# Editing a minibinder against germin-like protein 8-11

A tyrosine sits among the aliphatic side chains of a β-sheet in germin-like protein 8-11 from Salvia hispanica, offering a binder both a ring to lean on and a hydroxyl for hydrogen bonding. This protein is the target, and the binder is an 87-residue minibinder. All structures and binding outcomes here are computed, and none is measured.

Target: MAGLNRPGPFNPYGVTFSLASVATTPGFNTQGQTSLYAELAPYGIFPPHIHPRASEIIYVIEGSVEVGFVTTFPDYKYYSKVIKRGDVFLFPVGLVHTVRNVDRGKSVTLSSLNSQNPGIVFLPDSLYAAKPPINSSYLARASKLDENTVKDLQTKMWFA

Starting binder: GGFALDASDPAVVAYVEQMAKDPQLAQMFFNLFPVVVKDPDHMKKWAAMLREYAKKSPAFRRMLETQLKKEKNPQVRALLREALAKR

The predicted pose of the binder on its target:
């Protein structure tokens, strides 16, 4: 992949990614674009996350992934699809979306986002790795979990 | 919504037409093209897909024509010309 930084080793979720620089045309005010190159090991996942300030098109270079997004309140409808080499899928701006490798081998993707600062919020991390910690009894009530389970989740290592 | 690009899906056609009206969405889409053209099988798949959407949406066709006029990457130009060719 000419012009892309090679990403580092896979993380514990089986994912590695890097910011991809793509040539932009001088003189256009299109500075609101970001590209992300990602590799997912077999069984690798991007946890559910949001880009608060961007839409995202994901393109499959190699392998196959299950991709999807969840619509807003009140419906919370999950739309998902398995896409393969040469396919694309659009994640609407600000929606929770999911990506997991469903191939027997490595999957490789390139995403294009329509913001130079799309932001990212990994949902499990935002709940269980926040600093300072969110009150565990509050989370337990909100999640319908035992408080001891929430306290345990708050001790774990998450995606970021 | 977010769909795999399947020319037979009317919801995808509607989204493709919206892309033709929004320069930021159009640019987001075209940013993928330099990578797509490095794989001949993907390039062929995309040429067929782009041709189908250009038939169904005059706005989408014009978006491709506009991009071709300013596109400098020879392989991307070839993809766009193939998508725009009359058969």
């Amino acid at each position: 992949m000419a012009g892309l930084n090679r990403p580092g080793p896979f993380n514990p979720y089986g994912v590695t990614f890097s910011l991809a620089s793509v040539a932009t045309t001088p003189g256009f005010n299109t500075q609101g674009q970001t590209s992300l190159y990602a590799e997912l090991a077999p069984y690798g996942i991007f946890p559910p996350h949001i880009h608060p300030r961007a839409s995202e098109i994901i393109y499959v270079i190699e392998g196959s992934v299950e991709v999807g997004f969840v619509t807003t309140f009140p419906d919370y409808k999950y739309y998902s699809k398995v896409i393969k080499r040469g396919d694309v899928f659009l994640f609407p701006v600000g929606l929770v979306h999911t990506v997991r490798n469903v191939d027997r081998g490595k999957s490789v993707t390139l995403s294009s986002l329509n913001s130079q600062n799309p932001g990212i919020v990994f949902l499990p991390d935002s709940l269980y790795a926040a600093k300072p910690p969110i009150n565990s009894s509050y989370l337990a009530r909100a999640s319908k979990l035992d408080e001891n389970t929430v306290k345990d989740l708050q001790t774990k290592m998450w995606f970021a | 919504g977010g769909f795999a690009l399947d020319a037979s899906d009317p919801a995808v056609v509607a989204y493709v037409e919206q892309m033709a009206k929004d320069p930021q969405l159009a640019q987001m889409f075209f940013n993928l093209f330099p990578v797509v053209v490095k794989d001949p099988d993907h390039m062929k798949k995309w040429a067929a897909m782009l041709r189908e959407y250009a038939k169904k949406s005059p706005a989408f066709r014009r978006m491709l024509e506009t991009q071709l006029k300013k596109e400098k990457n020879p392989q991307v130009r070839a993809l766009l010309r193939e998508a725009l060719a009359k058969r």

That tyrosine is target Y59. Binder helix 2 lies across it and the neighbouring target I57, L110 and S112. Helix 3 meets target R85 to V88, and the binder's N-terminal loop runs beside target K81 and V88. Each trial is compared with the parent sequence, the best design up to that point.

## Trial 1: L25F/P34G

If I had to sum up the prediction for L25F/P34G in a word, it'd be worse. In helix 2, binder L25 only grazes target S55 and N114, whereas F25 rests against target L90. Binder L32 loses target Y59. Position 34 has no stable contact either way, but glycine may loosen the helix, so either replacement could be responsible. Neither is kept.

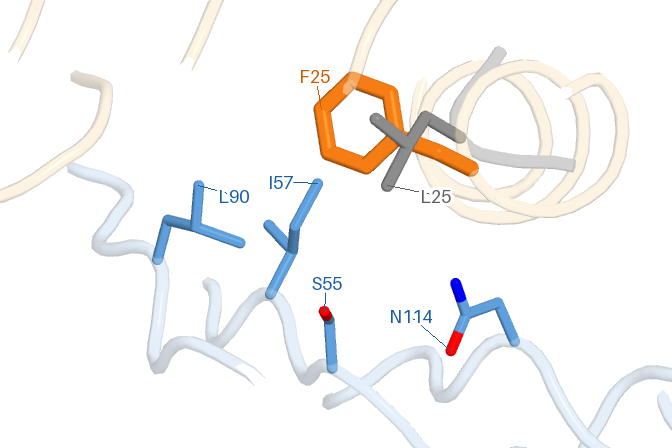
L25F, with the old side chain in gray, the new one in orange, and target S55, I57, L90 and N114 in blue. Here and below, any dashes link polar atoms that lie close in one sampled model; only those that persist from model to model count as bonds in the text.

## Trial 2: L25M/F29N

If L25M/F29N goes ahead, the parent sequence is predicted to remain the better binder by far. The variant cannot be placed reliably on the target. In the parent, F29 of helix 2 covers target I57, and a small polar amide is probably a poor substitute on that hydrophobic surface, though F29N is not tested alone.

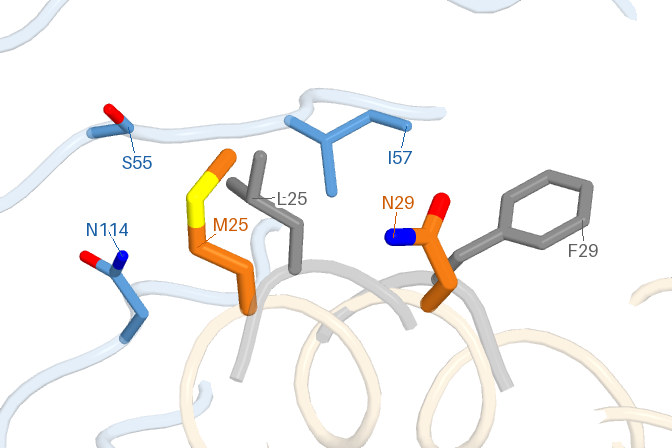
L25M/F29N beside target S55, I57 and N114.

## Trial 3: M28Y/F29N/K70E

M28Y/F29N/K70E in the binder: predicted to bind far more poorly than the parent sequence, which stays. No dependable complex emerges. Binder M28 normally fits among target S55, I57 and S112 to N114, where a rigid tyrosine may be too bulky, while K70 in helix 4 has no lasting contact. F29N is shared with the previous trial, which strengthens the suspicion against it.

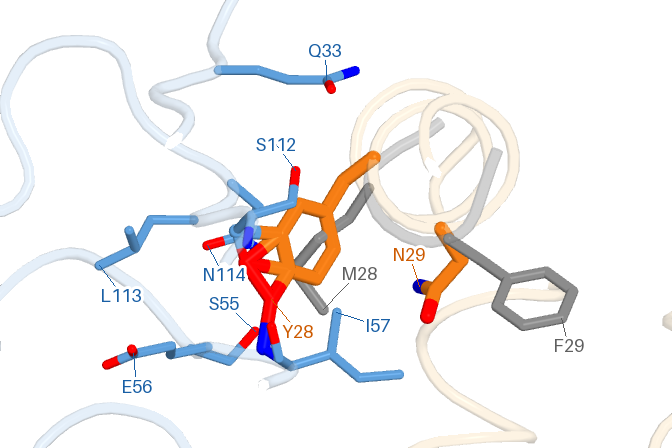
M28Y/F29N with target Q33, S55 to I57, and S112 to N114.

## Trial 4: F3Y/L25M

In a word, the prediction for F3Y/L25M is better. In the N-terminal loop, binder F3 only brushes target V88 to L90. Y3 settles against target F69, L90 and P92 and forms a backbone-to-backbone hydrogen bond with L90. Binder M25 stays marginal, skimming target L90 and N114. A better anchored loop is the likelier explanation, although the replacements are not separated. Both enter the parent sequence.

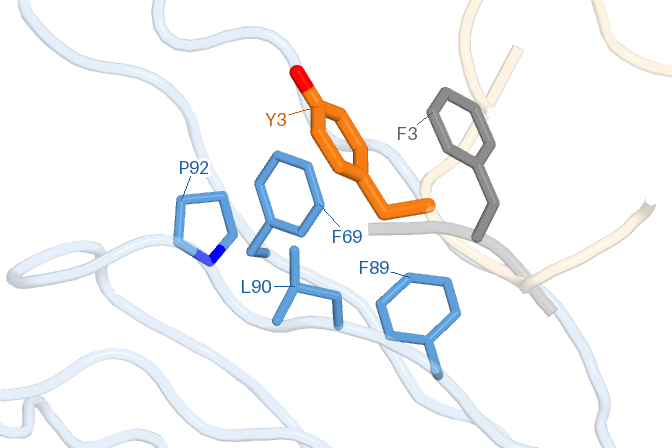
F3Y with target F69, F89, L90 and P92.

## Trial 5: Y3W/L5R

If Y3W/L5R goes ahead, the parent sequence is expected to be roughly matched as a binder. Binder W3 lies against target I57 and V88 to L90, giving up the tyrosine's contacts with target F69 and P92 and its backbone hydrogen bond. Binder R5 loses the leucine's hold on target V88. The larger ring may make up for these losses. The parent is unchanged.

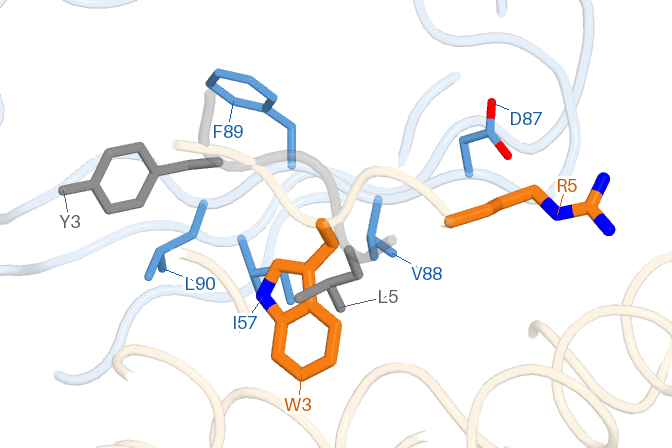
Y3W/L5R near target I57 and D87 to L90, with the old binder laid onto the new pose.

## Trial 6: Q27E/F30E/P34G

Summed up briefly, Q27E/F30E/P34G is predicted to be far worse, and it is dropped. Binder E27 keeps the glutamine's contact with target Q33 but not with N29, and binder Q24 loses a hydrogen bond to target Q33. Positions 30 and 34 have little or no contact, before or after. These changes hardly explain so large a fall; added negative charge and a glycine may destabilize helix 2.

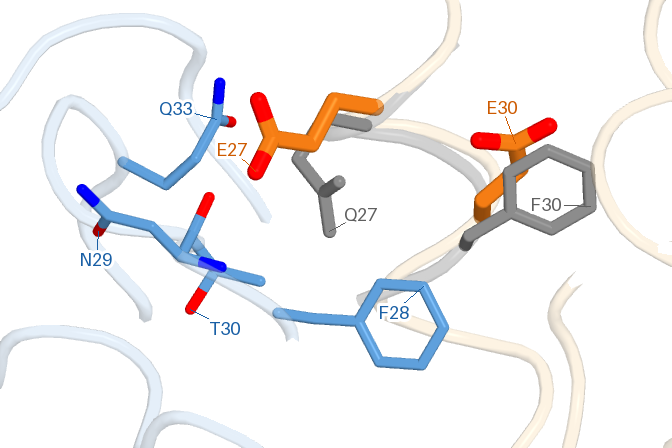
Q27E/F30E with target F28, N29, T30 and Q33.

## Trial 7: M28S/N31Q

M28S/N31Q in the binder: modelled as about on par with the parent sequence, which is retained. Binder S28 no longer reaches target S55 to I57 or L113, yet keeps the backbone hydrogen bonds to target Q33 and S112. Binder Q31, longer than the loosely engaged asparagine, hydrogen-bonds to target S35 and S112. Either these bonds compensate, or methionine's bulk is dispensable.

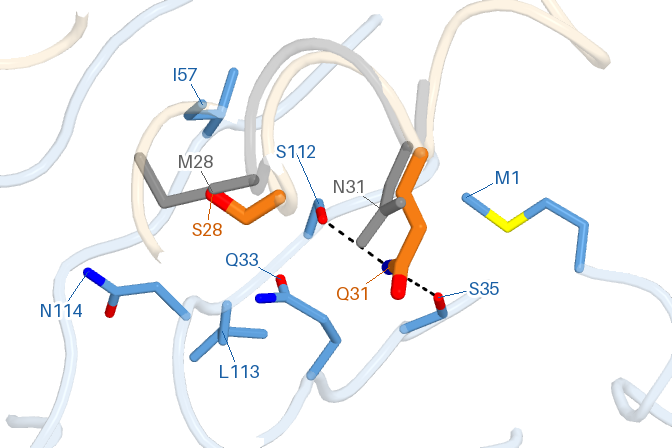
M28S/N31Q among target residues including Q33, S35, S112 and N114.

## Trial 8: Q24K/E71R

If Q24K/E71R goes ahead, the parent sequence stays much the stronger predicted binder. The variant finds no trustworthy placement. In the parent, Q24 of helix 2 hydrogen-bonds to target Q33, and lysine swaps an amide that both donates and accepts for a charged donor. Binder E71 lies in a loop without stable target contact, but reversing its charge could also matter.

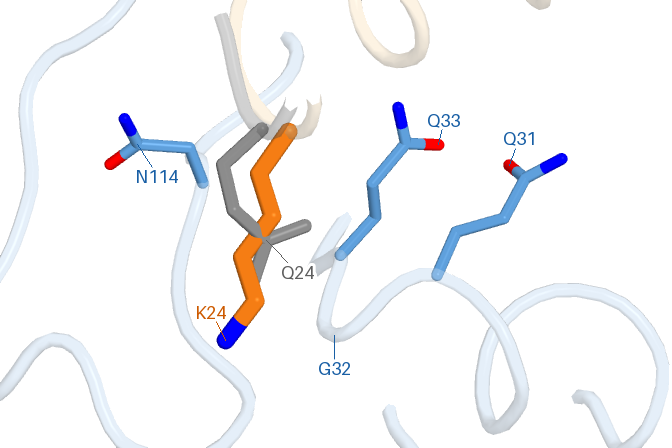
Q24K beside target Q31, G32, Q33 and N114.

## Trial 9: Y3M/E71A

My short summary of the prediction for Y3M/E71A is far worse, so neither replacement is kept. The modelled binding mode becomes uncertain. Methionine removes the binder ring that lies against target F69, L90 and P92. Since phenylalanine, tyrosine and tryptophan are all tolerated here, an aromatic side chain seems useful. However, this trial and the previous one both remove binder E71, so a structural role for it remains possible.

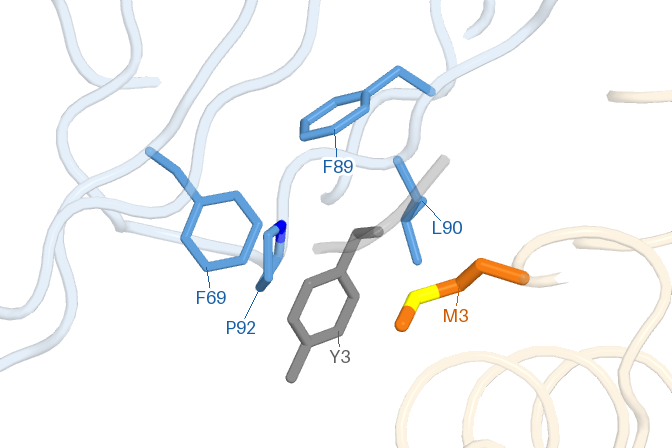
Y3M laid onto the earlier design's pose, with target F69, F89, L90 and P92.

## Trial 10: D41E/K70F

D41E/K70F in the binder: expected to bind about as well as the parent sequence. In helix 3, binder E41 preserves the aspartate's salt bridge with target R85, suggesting that the flexible arginine accommodates either length of acid. Binder position 70 stays out of the interface. The parent carries on as it is.

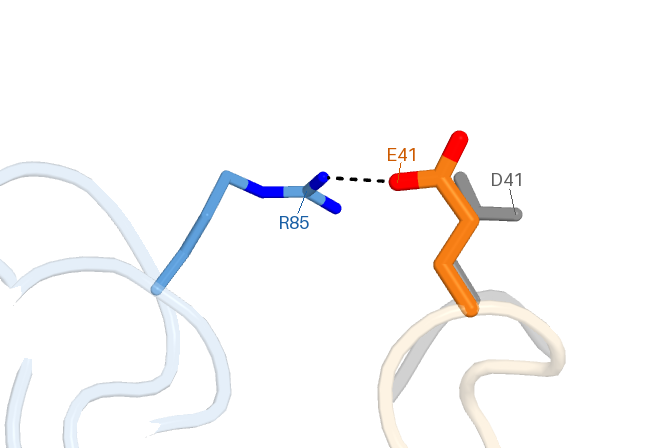
D41E next to target R85.

## Trial 11: M28L/L32E

If M28L/L32E goes ahead, the parent sequence keeps a wide lead in predicted binding. No convincing arrangement with the target appears. Binder L32 normally sits amid target I57, Y59, L110 and S112, and burying a carboxylate in that largely hydrophobic patch is probably costly. A branched leucine at binder position 28 may contribute too.

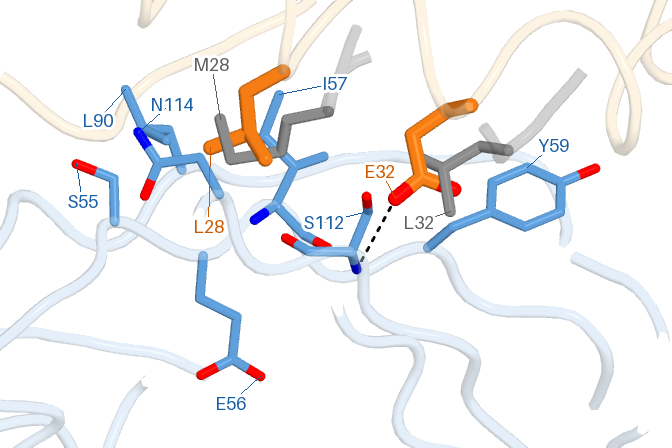
M28L/L32E with target residues including S55, I57, Y59 and S112.

## Trial 12: F30A/H42Y

Put briefly, F30A/H42Y is computed to be far worse, and it is discarded. In helix 3, binder H42 hydrogen-bonds to target Y59 and the G86 backbone while touching I61. Y42 bonds to target R85 instead and leaves Y59 and I61, perhaps because it is too long for the histidine's niche. Helix 2 also loses hydrogen bonds to target Q33 and S112. Binder F30 has no stable target contact, but its ring might support the fold.

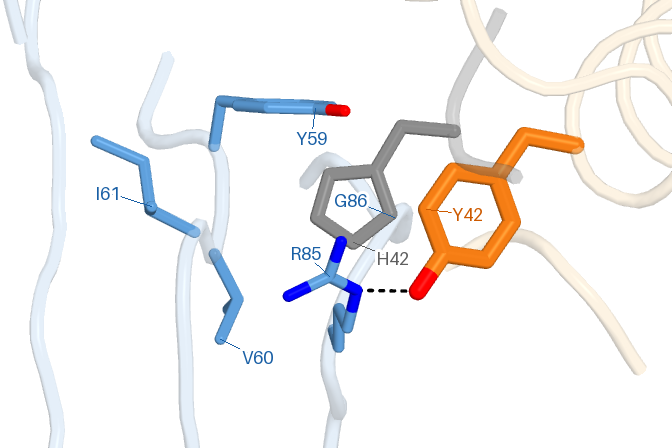
H42Y with target Y59, V60, I61, R85 and G86.

## Trial 13: M25L/L32F/H42Q

M25L/L32F/H42Q in the binder: predicted to be a much poorer binder than the parent sequence, which stands. Binder F32 retains the leucine's partners and adds target S111, while L25 is peripheral. Binder Q42 holds only target G86, losing the histidine's hydrogen bonds, and helix 2 again loses bonds to target Q33 and S112. Removing histidine is a plausible cause, as is crowding by the larger F32.

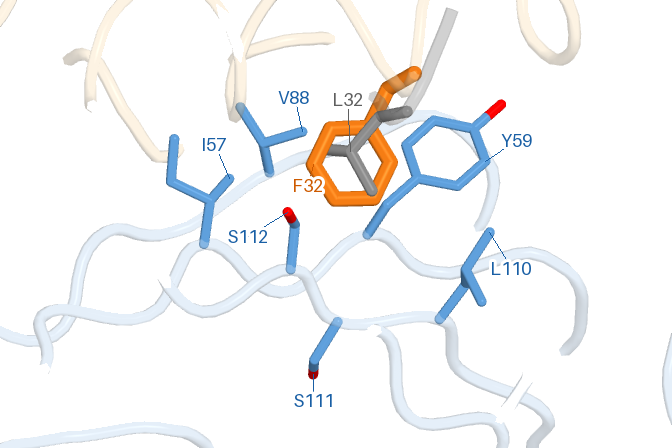
L32F among target I57, Y59, V88 and L110 to S112.

## Trial 14: F30A/V36L

If F30A/V36L goes ahead, the parent sequence is expected to remain far the better binder. Binder L36 touches target Y59 as valine does, but binder L32 loses target L110 and S112, and binder H42 loses target I61. The longer side chain may push helix 2 out of place. Alternatively, F30A, again without target contact and again in a poor variant, may weaken the binder itself.

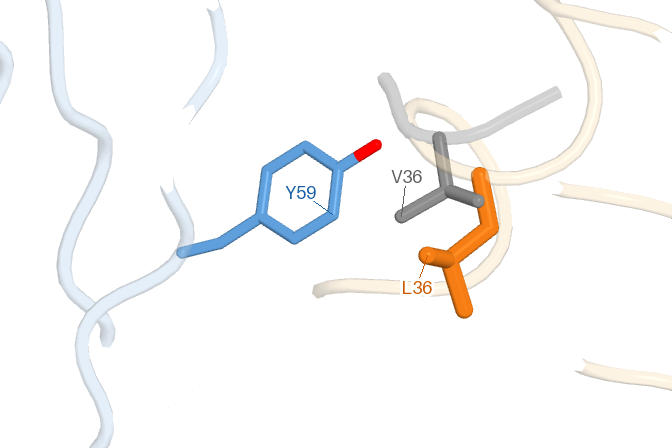
V36L beside target Y59.

## Trial 15: G1S/Y15Q/M28A

If I had one word for the prediction on G1S/Y15Q/M28A, it'd be better. Binder A28 keeps the backbone hydrogen bonds to target Q33 and S112, while binder M25 now rests on target S55, I57 and N114. Alanine may free room for this neighbour, consistent with serine being tolerated earlier. Binder Q24 loses a hydrogen bond to target Q33, so that bond seems dispensable. Binder S1 grazes target S80, and Q15 in helix 1 keeps the contact with target L90. No replacement is isolated, and all three join the parent sequence.

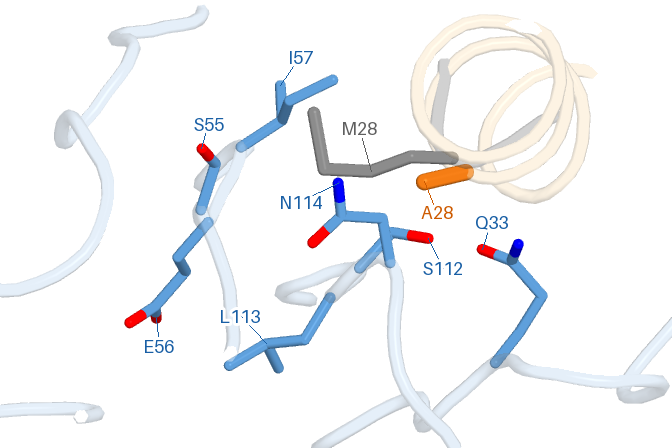
M28A with target Q33, S55 to I57, and S112 to N114.

## Trial 16: L5G/D39I

L5G/D39I in the binder: predicted to bind better than the parent sequence, and both are carried forward. Binder G5 gives up target V88, but the loop rearranges: binder G2 forms a backbone hydrogen bond with target L90, and Y3 trades target F69 for K81 and I83. Binder A4 and Q15 lose target K81 and L90, respectively. Glycine's flexibility may let the loop align with the target strand. Between helices 2 and 3, D39I exchanges a salt bridge to target R85 for light contact with Y59, I61 and R85; its share of the gain is unclear.

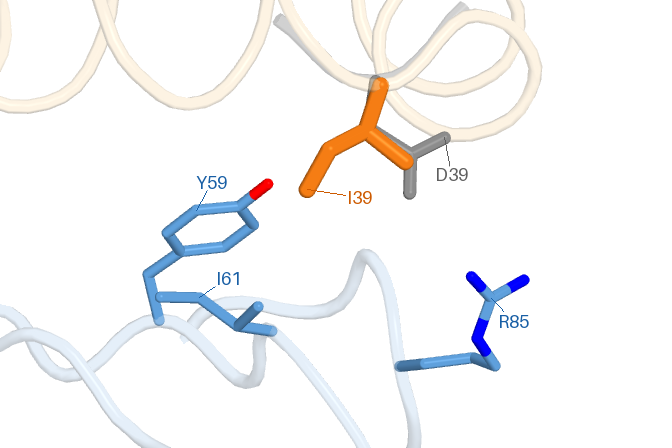
D39I near target Y59, I61 and R85.

## The resulting design

The best design overall carries G1S/F3Y/L5G/Y15Q/L25M/M28A/D39I. It is predicted to bind far better than the start, with a confidently modelled interface.

Final binder: SGYAGDASDPAVVAQVEQMAKDPQMAQAFFNLFPVVVKIPDHMKKWAAMLREYAKKSPAFRRMLETQLKKEKNPQVRALLREALAKR

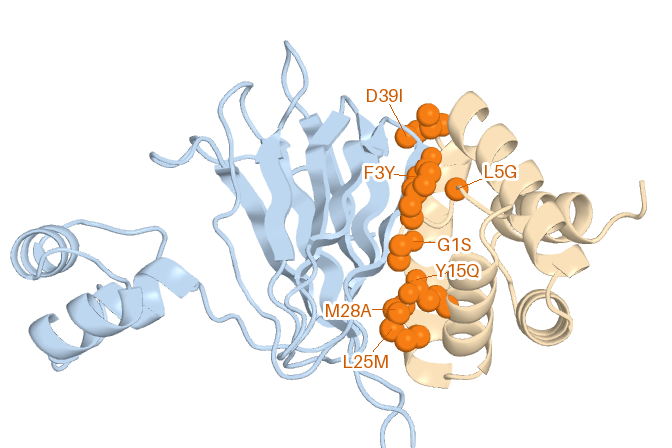
The whole final complex, with the target in pale blue, the binder in pale orange, and side chains that differ from the start as orange spheres.

## What this target wants from a binder

The predictions favor a hydrophobic face on helix 2: binder M25 and F29 over target I57, with L32, V35 and V36 around target Y59. A small residue suffices at binder position 28, whose backbone bonds to target Q33 and S112, with Q24 serving the polar rim.

In helix 3, they favor histidine at 42, bonded to target Y59, and either acid at 41 facing target R85. Binder K45 pairs with target D87 and W46 covers target Y59 and V88, though neither is varied. At the N-terminus, they favor an aromatic residue at 3 in a flexible loop whose backbone pairs with target V88 and L90.

Because replacements come in groups, the cautions are inferences. The predictions argue against polar or charged residues at binder positions 29 and 32, lysine at 24, extra bulk at 32 or 36, and replacing H42. Even binder F30 and E71, which have no stable hold on the target, are safer left alone.